# Side-chain edits to a nanobody against small ubiquitin-related modifier

The starting design is a 114-residue nanobody (VHH) directed at metazoan small ubiquitin-related modifier (SUMO). All structures and binding effects described here are computed, not measured.

Starting design: DVQLQESGGGLVQAGGSLRLSCAASGSVSSLVEMGWWRQAPGKEREFVARIKKNGKTMLADSVKGRFTISIDSAENTLALQMNRLKPEDTAVYYCFALKNKKYWGQGTQVTVSS

Target: MAEEKKSDEHINLKVTGQDGSVVHFKIKKNTPLRKLMSAYCERTGVKMGSMRFRFDGQPINETDTPSQLDMEDGDAIDVFQQQTGGHFKYFMKS

A model of the two together, with the target as the first chain:
């Protein structure tokens, strides 16, 4: 049972939107990130399947855990709108 | 409140180098991360590199070995050294800084001609 204490450890994660917004979550290191993703979507009023989540440019799978991705306290997850053809608005105004 | 100003973009031939800079000003003492994303026409925005306050870096696989990210903490100036540039590196490069919000610069164009 050498690893059981890591599963109870919480970390603070930031979820950063492309508009610059940051939503904070506290999650156990062994909890599937689906829990964070669904909480984000519920809090922001978007549908779960409408958003993609990435950590350091890599897609996050719903079954991934913070410990599996070597996330540290204070790390940021990037969230994007699922690409369906309306993507151009993000770069046409820069 | 954080202000970001990119510079160093331009036109360069394939195989060449550019150094991008991003100067951060305002309330910068509590920044926890800075980095770069890029966006080519008709493509979605792509992670390039970031550096944490603790100095830990991450680069996208597509640029590892060619790009280097660094920060001058005394001047709060982020740099991206881009070597062995390819036409595929052509994009608008955006600096970001993370604090209580994620702040973005206006972007600087990098164009790599073959």
């Amino acid at each position: 049972m050498a690893e059981e204490k890591k599963s109870d450890e919480h970390i603070n994660l930031k979820v950063t939107g492309q508009d610059g917004s940051v939503v904070h979550f506290k999650i156990k290191k062994n909890t599937p990130l689906r829990k964070l993703m669904s909480a984000y979507c519920e809090r922001t009023g978007v549908k779960m399947g409408s958003m993609r989540f990435r950590f350091d440019g890599q897609p996050i799978n719903e079954t991934d855990t913070p410990s599996q991705l070597d996330m540290e306290d204070g790390d940021a997850i990037d969230v994007f709108q699922q690409q369906t053809g309306g993507h151009f608005k993000y770069f046409m105004k820069s | 409140d954080v202000q970001l100003q990119e510079s160093g973009g331009g036109l360069v031939q394939a195989g060449g180098s550019l150094r991008l800079s991003c100067a951060a000003s305002g309330s910068v003492s509590s920044l926890v991360e800075m980095g770069w994303w890029r966006q080519a026409p008709g493509k979605e925005r792509e992670f390039v590199a970031r550096i944490k306050k603790n100095g830990k870096t991450m680069l996208a696989d597509s640029v590892k070995g060619r790009f280097t990210i660094s920060i001058d903490s005394a001047e709060n100036t982020l740099a991206l050294q881009m070597n062995r540039l390819k036409p595929e590196d052509t994009a608008v490069y955006y600096c970001f800084a993370l604090k209580n919000k994620k702040y973005w610069g206006q972007g600087t164009q990098v164009t790599v001609s073959s």

Numbering is sequential along each chain and follows no antibody scheme. The binder's CDR2 faces acidic target loops: Arg50 forms a salt bridge with target Asp56, Lys52 with target Glu72 and Asp75, and Lys56 with target Glu72, while Met58 rests against target Asp56. In CDR3, Lys102 lies along target Thr16 and Gly20, makes a backbone hydrogen bond with the latter and pairs with target Asp78.

From the framework, Trp37 meets target Asp78 and Phe80, Phe47 covers target Asp56 and Gly57, and Glu44 pairs with target Arg52 and Arg54. Each design is built on the best so far, called the template.

## Lys52 to Gln and Lys101 to Thr

Binder Lys52 bridges target Glu72 and Asp75, while Lys101 grazes target Gly20 and Val22. For Gln and Thr in their places, the predicted call is far worse. No reliable pose emerges. Lost charge at position 52 is a plausible cause, although the edits are not separated.

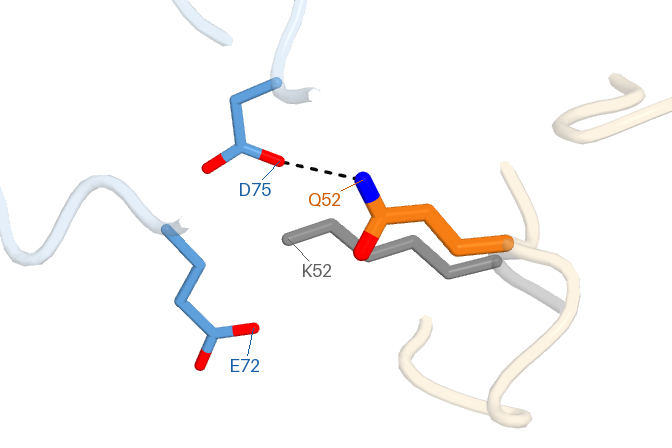
Lys52 to Gln, with the old side chain in gray, the new one in orange and target Glu72 and Asp75 in blue. These views use one predicted model apiece and draw its polar contacts as dashes; the text goes by what most predictions agree on, which may be fewer bonds.

## Lys99 to Leu

Lys99 in CDR3 only brushes target Lys14. Carrying Leu there, the binder is predicted to bind better than the template. The Leu99 backbone hydrogen-bonds to target Lys14, perhaps an easier approach in this loop without a neighboring positive charge. This design becomes the template.

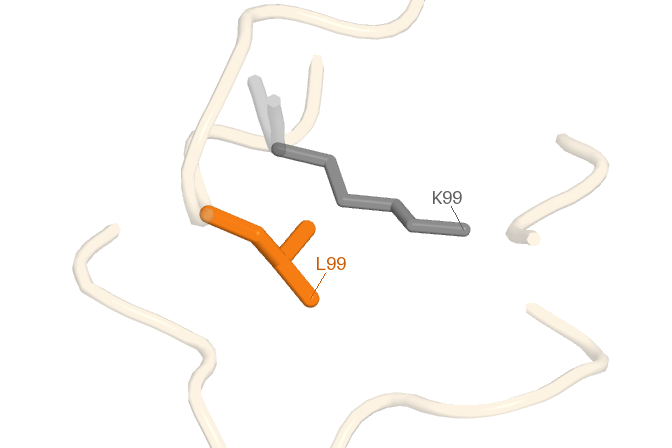
Lys99 to Leu, with no target residue near enough to draw.

## Lys52 to Tyr

Tyr replaces the binder lysine that pairs with target Glu72 and Asp75. The computed verdict on this variant is strongly detrimental. The binder cannot be placed with confidence, probably because a neutral ring cannot replace the salt bridges.

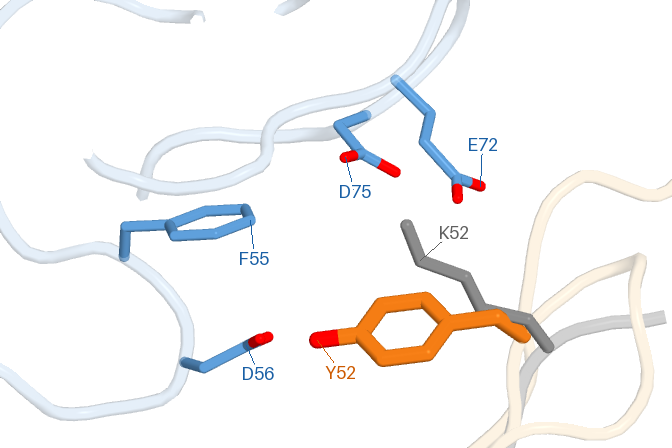
Lys52 to Tyr, laid onto the template's pose, with target Phe55, Asp56, Glu72 and Asp75.

## Lys101 to Arg

Binder Lys101 now has only glancing contact with target Val22. For Arg, the predicted call is no appreciable difference. The pose shifts, Arg101 skims target Asp19 through Val22, and binder Lys102 regains its contacts with target Gly20. These changes seem to add little, and the template stands.

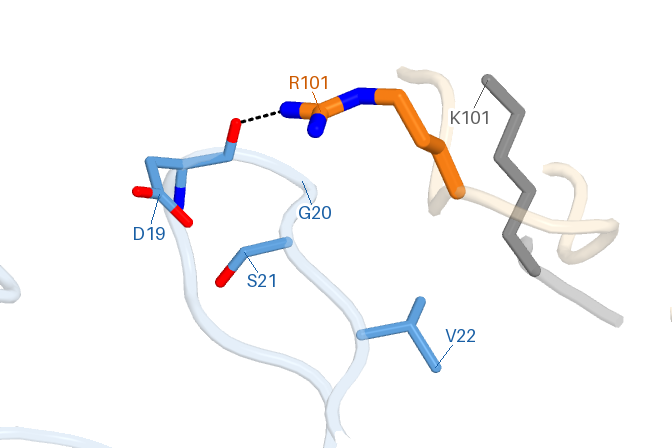
Lys101 to Arg, with target Asp19, Gly20, Ser21 and Val22.

## Glu33 to Tyr

Glu33 in CDR1 sits near the like charges of target Asp56 and Asp75. With Tyr there, modelled binding is severely impaired relative to the template. No dependable pose is found, so any relief of repulsion is apparently outweighed, for reasons the contacts do not reveal.

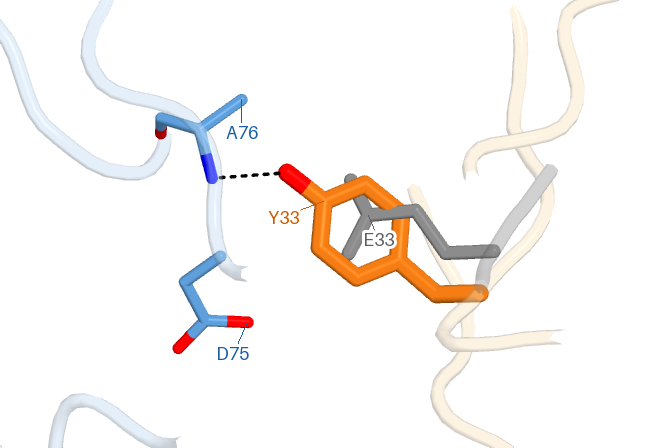
Glu33 to Tyr, with target Asp75 and Ala76.

## Asn54 to Lys and Lys102 to Glu

Binder Asn54 lightly touches target Glu72, and Lys102 pairs with target Asp78. The variant with Lys54 and Glu102 receives a computed verdict of strongly detrimental. Its placement is uncertain. An acid facing target Asp78 would be repelled, but the edit at position 54 may also contribute.

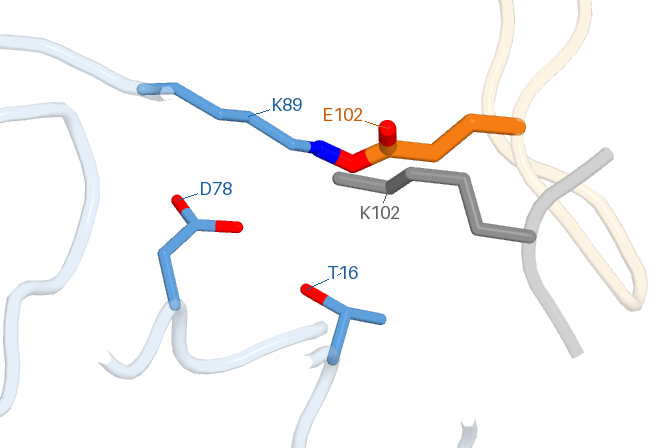
Lys102 to Glu, with target Thr16, Asp78 and Lys89.

## Lys52 to Arg and Leu98 to Ile

Binder Lys52 engages target Glu72 and Asp75, and Leu98 in CDR3 rests on target Ala76. For Arg and Ile together, the predicted call is far worse. The pose is unresolved. Both edits preserve charge, which suggests a problem of shape at one site or both.

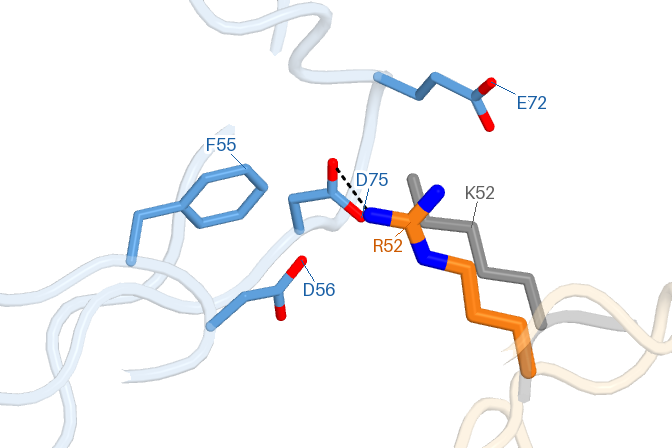
Lys52 to Arg, with target Phe55, Asp56, Glu72 and Asp75.

## Leu98 to Ser and Asn100 to Gln

Binder Leu98 contacts target Ala76, while Asn100 grazes target Lys14, Val22 and His24. Carrying Ser98 and Gln100, the binder is predicted to be greatly impaired. No trustworthy pose remains. Small, polar Ser may forfeit nonpolar packing, though its effect is not isolated.

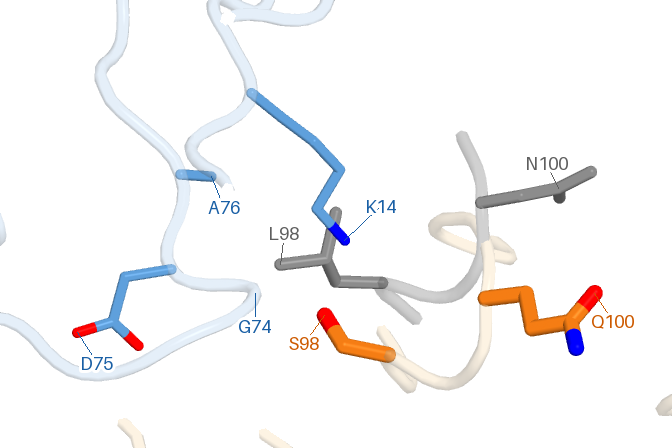
Leu98 to Ser and Asn100 to Gln, with target Lys14, Gly74, Asp75 and Ala76.

## Lys56 to Tyr and Met58 to Ile

Binder Lys56 pairs with target Glu72, and Met58 leans on target Asp56. The computed verdict on the Tyr56 and Ile58 variant is strongly detrimental. The complex cannot be modelled reliably. A lost salt bridge, a branched side chain replacing flexible Met, or both could be responsible.

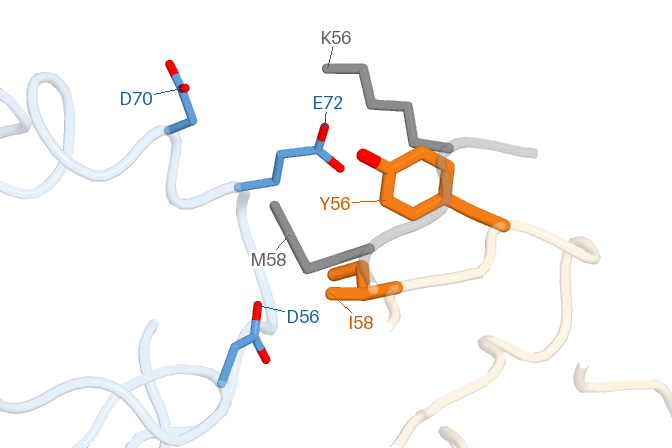
Lys56 to Tyr and Met58 to Ile, with target Asp56, Asp70 and Glu72.

## Glu33 to Pro

Pro replaces the binder glutamate near target Asp56 and Asp75. The predicted call is far worse, with no credible pose. Pro may strain the backbone, but Tyr also fares badly, suggesting that Glu33 has a role the contacts do not show.

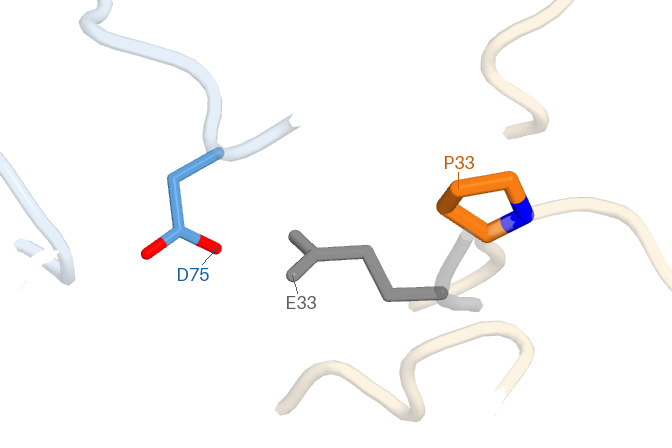
Glu33 to Pro, with target Asp75.

## Arg50 to Ala and Leu99 to Thr

Binder Arg50 pairs with target Asp56, and the Leu99 backbone bonds to target Lys14. With Ala50 and Thr99, expected binding falls far below the template's. The pose is indeterminate. Loss of the salt bridge is the likelier cause, since Thr could still offer a backbone bond, but neither edit is tested alone.

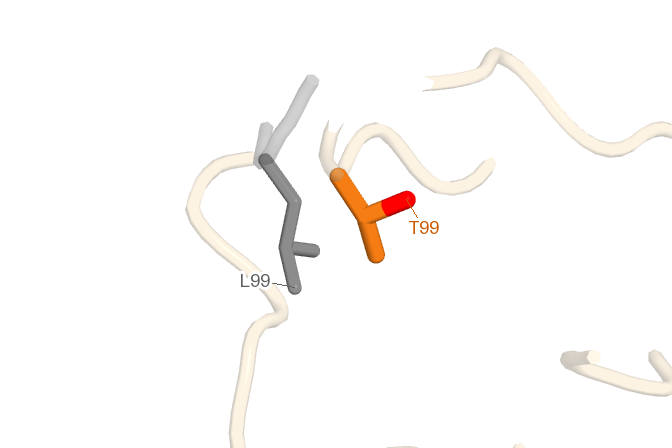
Leu99 to Thr, with no target residue within drawing range.

## Val32 to Asp and Lys101 to Tyr

Val32 in CDR1 scarcely reaches target Gly74, and binder Lys101 brushes target Val22. The computed verdict on the Asp32 and Tyr101 variant is beneficial. In a shifted pose, Asp32 forms a salt bridge with target Lys14, and Tyr101 lies against target Gly20 and Ser21. Binder Lys56 also settles against target Glu72, and Lys102 recovers its packing and backbone bond with target Gly20. The charge pair and the ring may both help, and both enter the template.

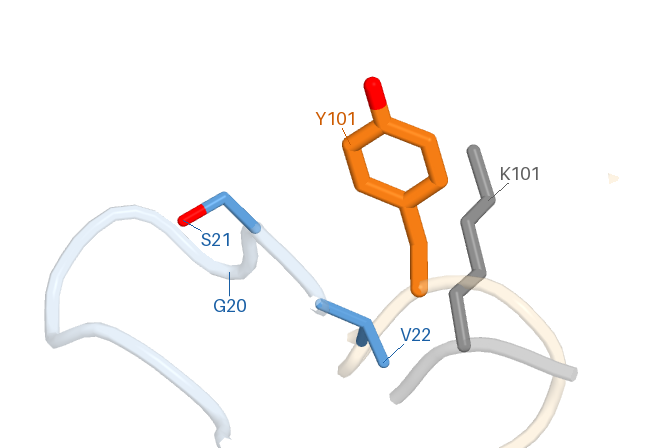
Lys101 to Tyr, with target Gly20, Ser21 and Val22.

## Asn100 to Thr

Binder Asn100 makes marginal contact with target Val22. For Thr, the predicted call is essentially no difference. Thr100 touches the same residue just as lightly, consistent with a peripheral position. The template keeps Asn.

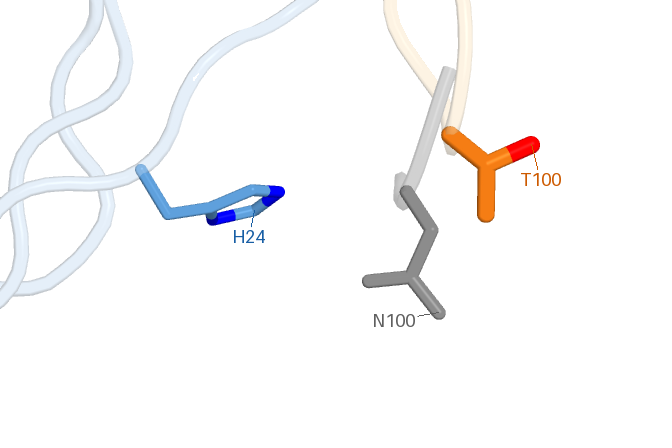
Asn100 to Thr, with target His24.

## Lys56 to Tyr

Binder Lys56 both lies against target Glu72 and pairs with its charge. Carrying Tyr instead, the binder is impaired in predicted binding. Tyr56 finds no lasting target contact, which suggests that the salt bridge matters. Lys is retained.

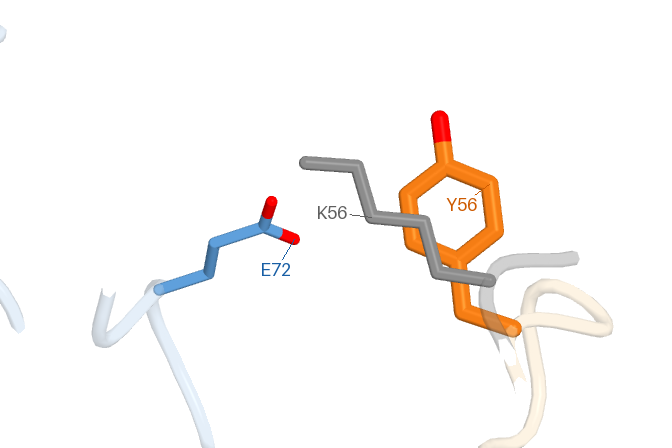
Lys56 to Tyr, with target Glu72.

## Met58 to Arg

Binder Met58 rests against target Asp56. The computed verdict on the Arg variant is inconsequential. Arg58 keeps that contact and adds a salt bridge, while binder Arg50 gains packing against the same aspartate. Because Arg50 already pairs with it, another cation may be redundant. Met stays.

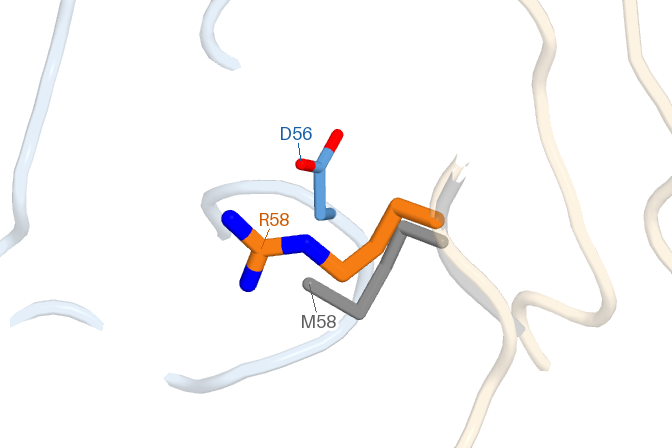
Met58 to Arg, with target Asp56.

## Leu98 to Ile and Leu99 to Lys

In the current template, Leu98 lies against target Lys14, to which the Leu99 backbone also bonds. For Ile98 with Lys restored at position 99, the predicted call is better. Ile98 only grazes target Lys14, Thr16 and Ala76, and Lys99 brushes target Val22, but binder Tyr101 gains contact with target Asp19. CDR3 may sit more favorably overall, though the lighter local contacts do not explain the gain. Since Leu99 was favored earlier, its value may depend on its surroundings. Both edits join the template.

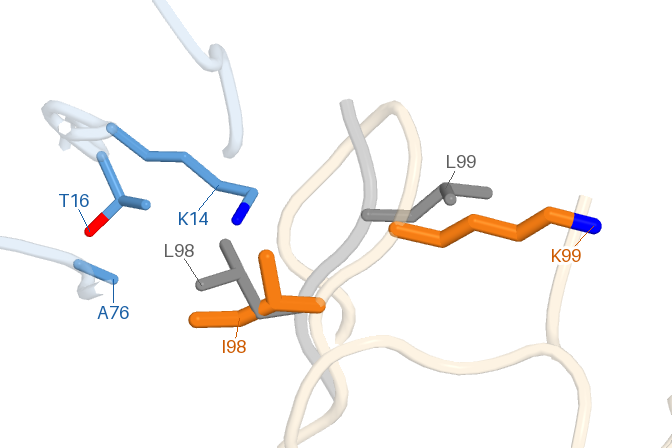
Leu98 to Ile and Leu99 to Lys, with the old binder laid onto the new pose beside target Lys14, Thr16 and Ala76.

## Met58 to Arg and Tyr101 to Arg

Binder Met58 contacts target Asp56, while Tyr101 covers target Asp19 through Ser21 and hydrogen-bonds to the Asp19 backbone. With Arg at both positions, predicted binding is about unchanged. Arg58 again pairs with target Asp56. Arg101 keeps the hydrogen bond but packs only against target Gly20. Gains and losses may be small or offsetting, and neither edit is kept.

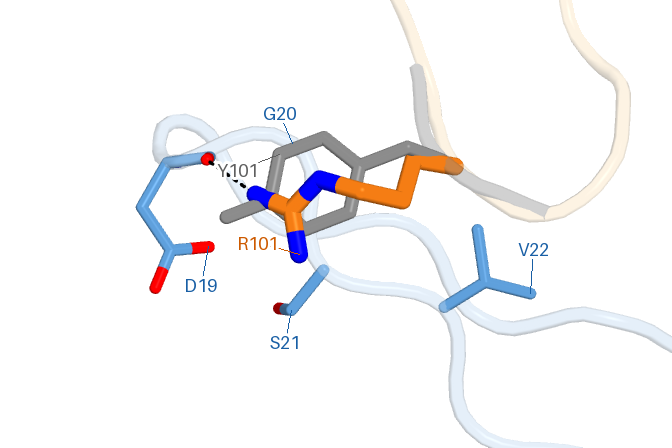
Tyr101 to Arg, with target Asp19, Gly20, Ser21 and Val22.

## Met58 to Lys and Lys102 to Tyr

Binder Met58 touches target Asp56, and Lys102 lies along target Thr16 and Gly20 while pairing with target Asp78. The computed verdict on the Lys58 and Tyr102 variant is strongly detrimental. Both positions keep their packing, and the backbone bond to target Gly20 survives, but the salt bridge is gone. The pose shifts, and binder Tyr101 loses target Asp19 and Ser21. Since position 58 tolerates Arg, Tyr102 is the more probable cause.

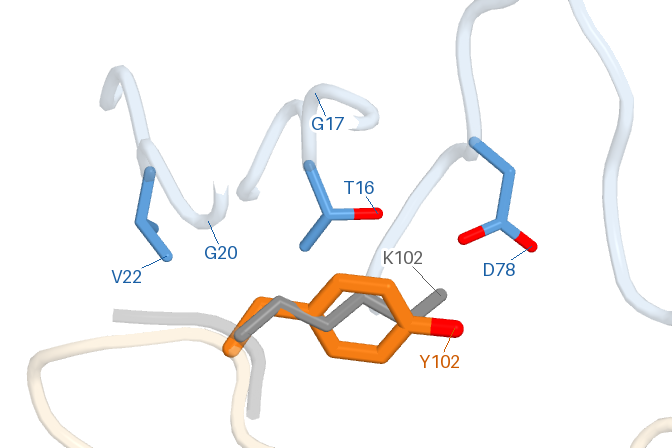
Lys102 to Tyr, with target Thr16, Gly17, Gly20, Val22 and Asp78.

## The design with Val32 to Asp, Leu98 to Ile and Lys101 to Tyr

The highest-ranked design differs from the start by these three edits. It is predicted to bind far better, through a confidently modelled interface.

Final design: DVQLQESGGGLVQAGGSLRLSCAASGSVSSLDEMGWWRQAPGKEREFVARIKKNGKTMLADSVKGRFTISIDSAENTLALQMNRLKPEDTAVYYCFAIKNYKYWGQGTQVTVSS

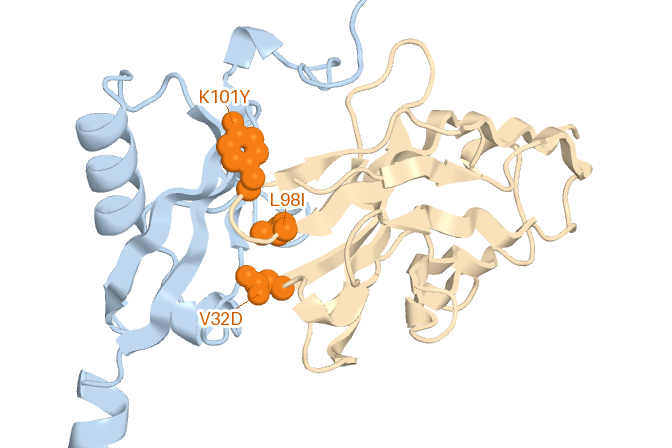
The whole final complex, with the target in pale blue, the binder in pale orange and side chains that differ from the start as orange spheres.

Against this target, the predictions favor positive binder side chains facing the acidic residues: Arg50 at target Asp56, Lys52 at target Glu72 and Asp75, Lys56 at target Glu72, and Lys102 at target Asp78. They also favor an acid at position 32, facing target Lys14, together with Tyr101 along target Asp19 through Ser21, and, in that setting, Ile98 with Lys99. The framework supplies aromatic packing through Trp37 and Phe47, salt bridges through Glu44 and further contacts through Gln39 and Arg45, although no edit tests these.

The predictions disfavor removing or reversing those positive charges, with the clearest evidence at binder positions 52 and 56, where Tyr is tested alone. They also disfavor Tyr or Pro in place of Glu33, despite its acidic neighbors on the target. Arg58 and Thr100 are tolerated but bring no predicted gain.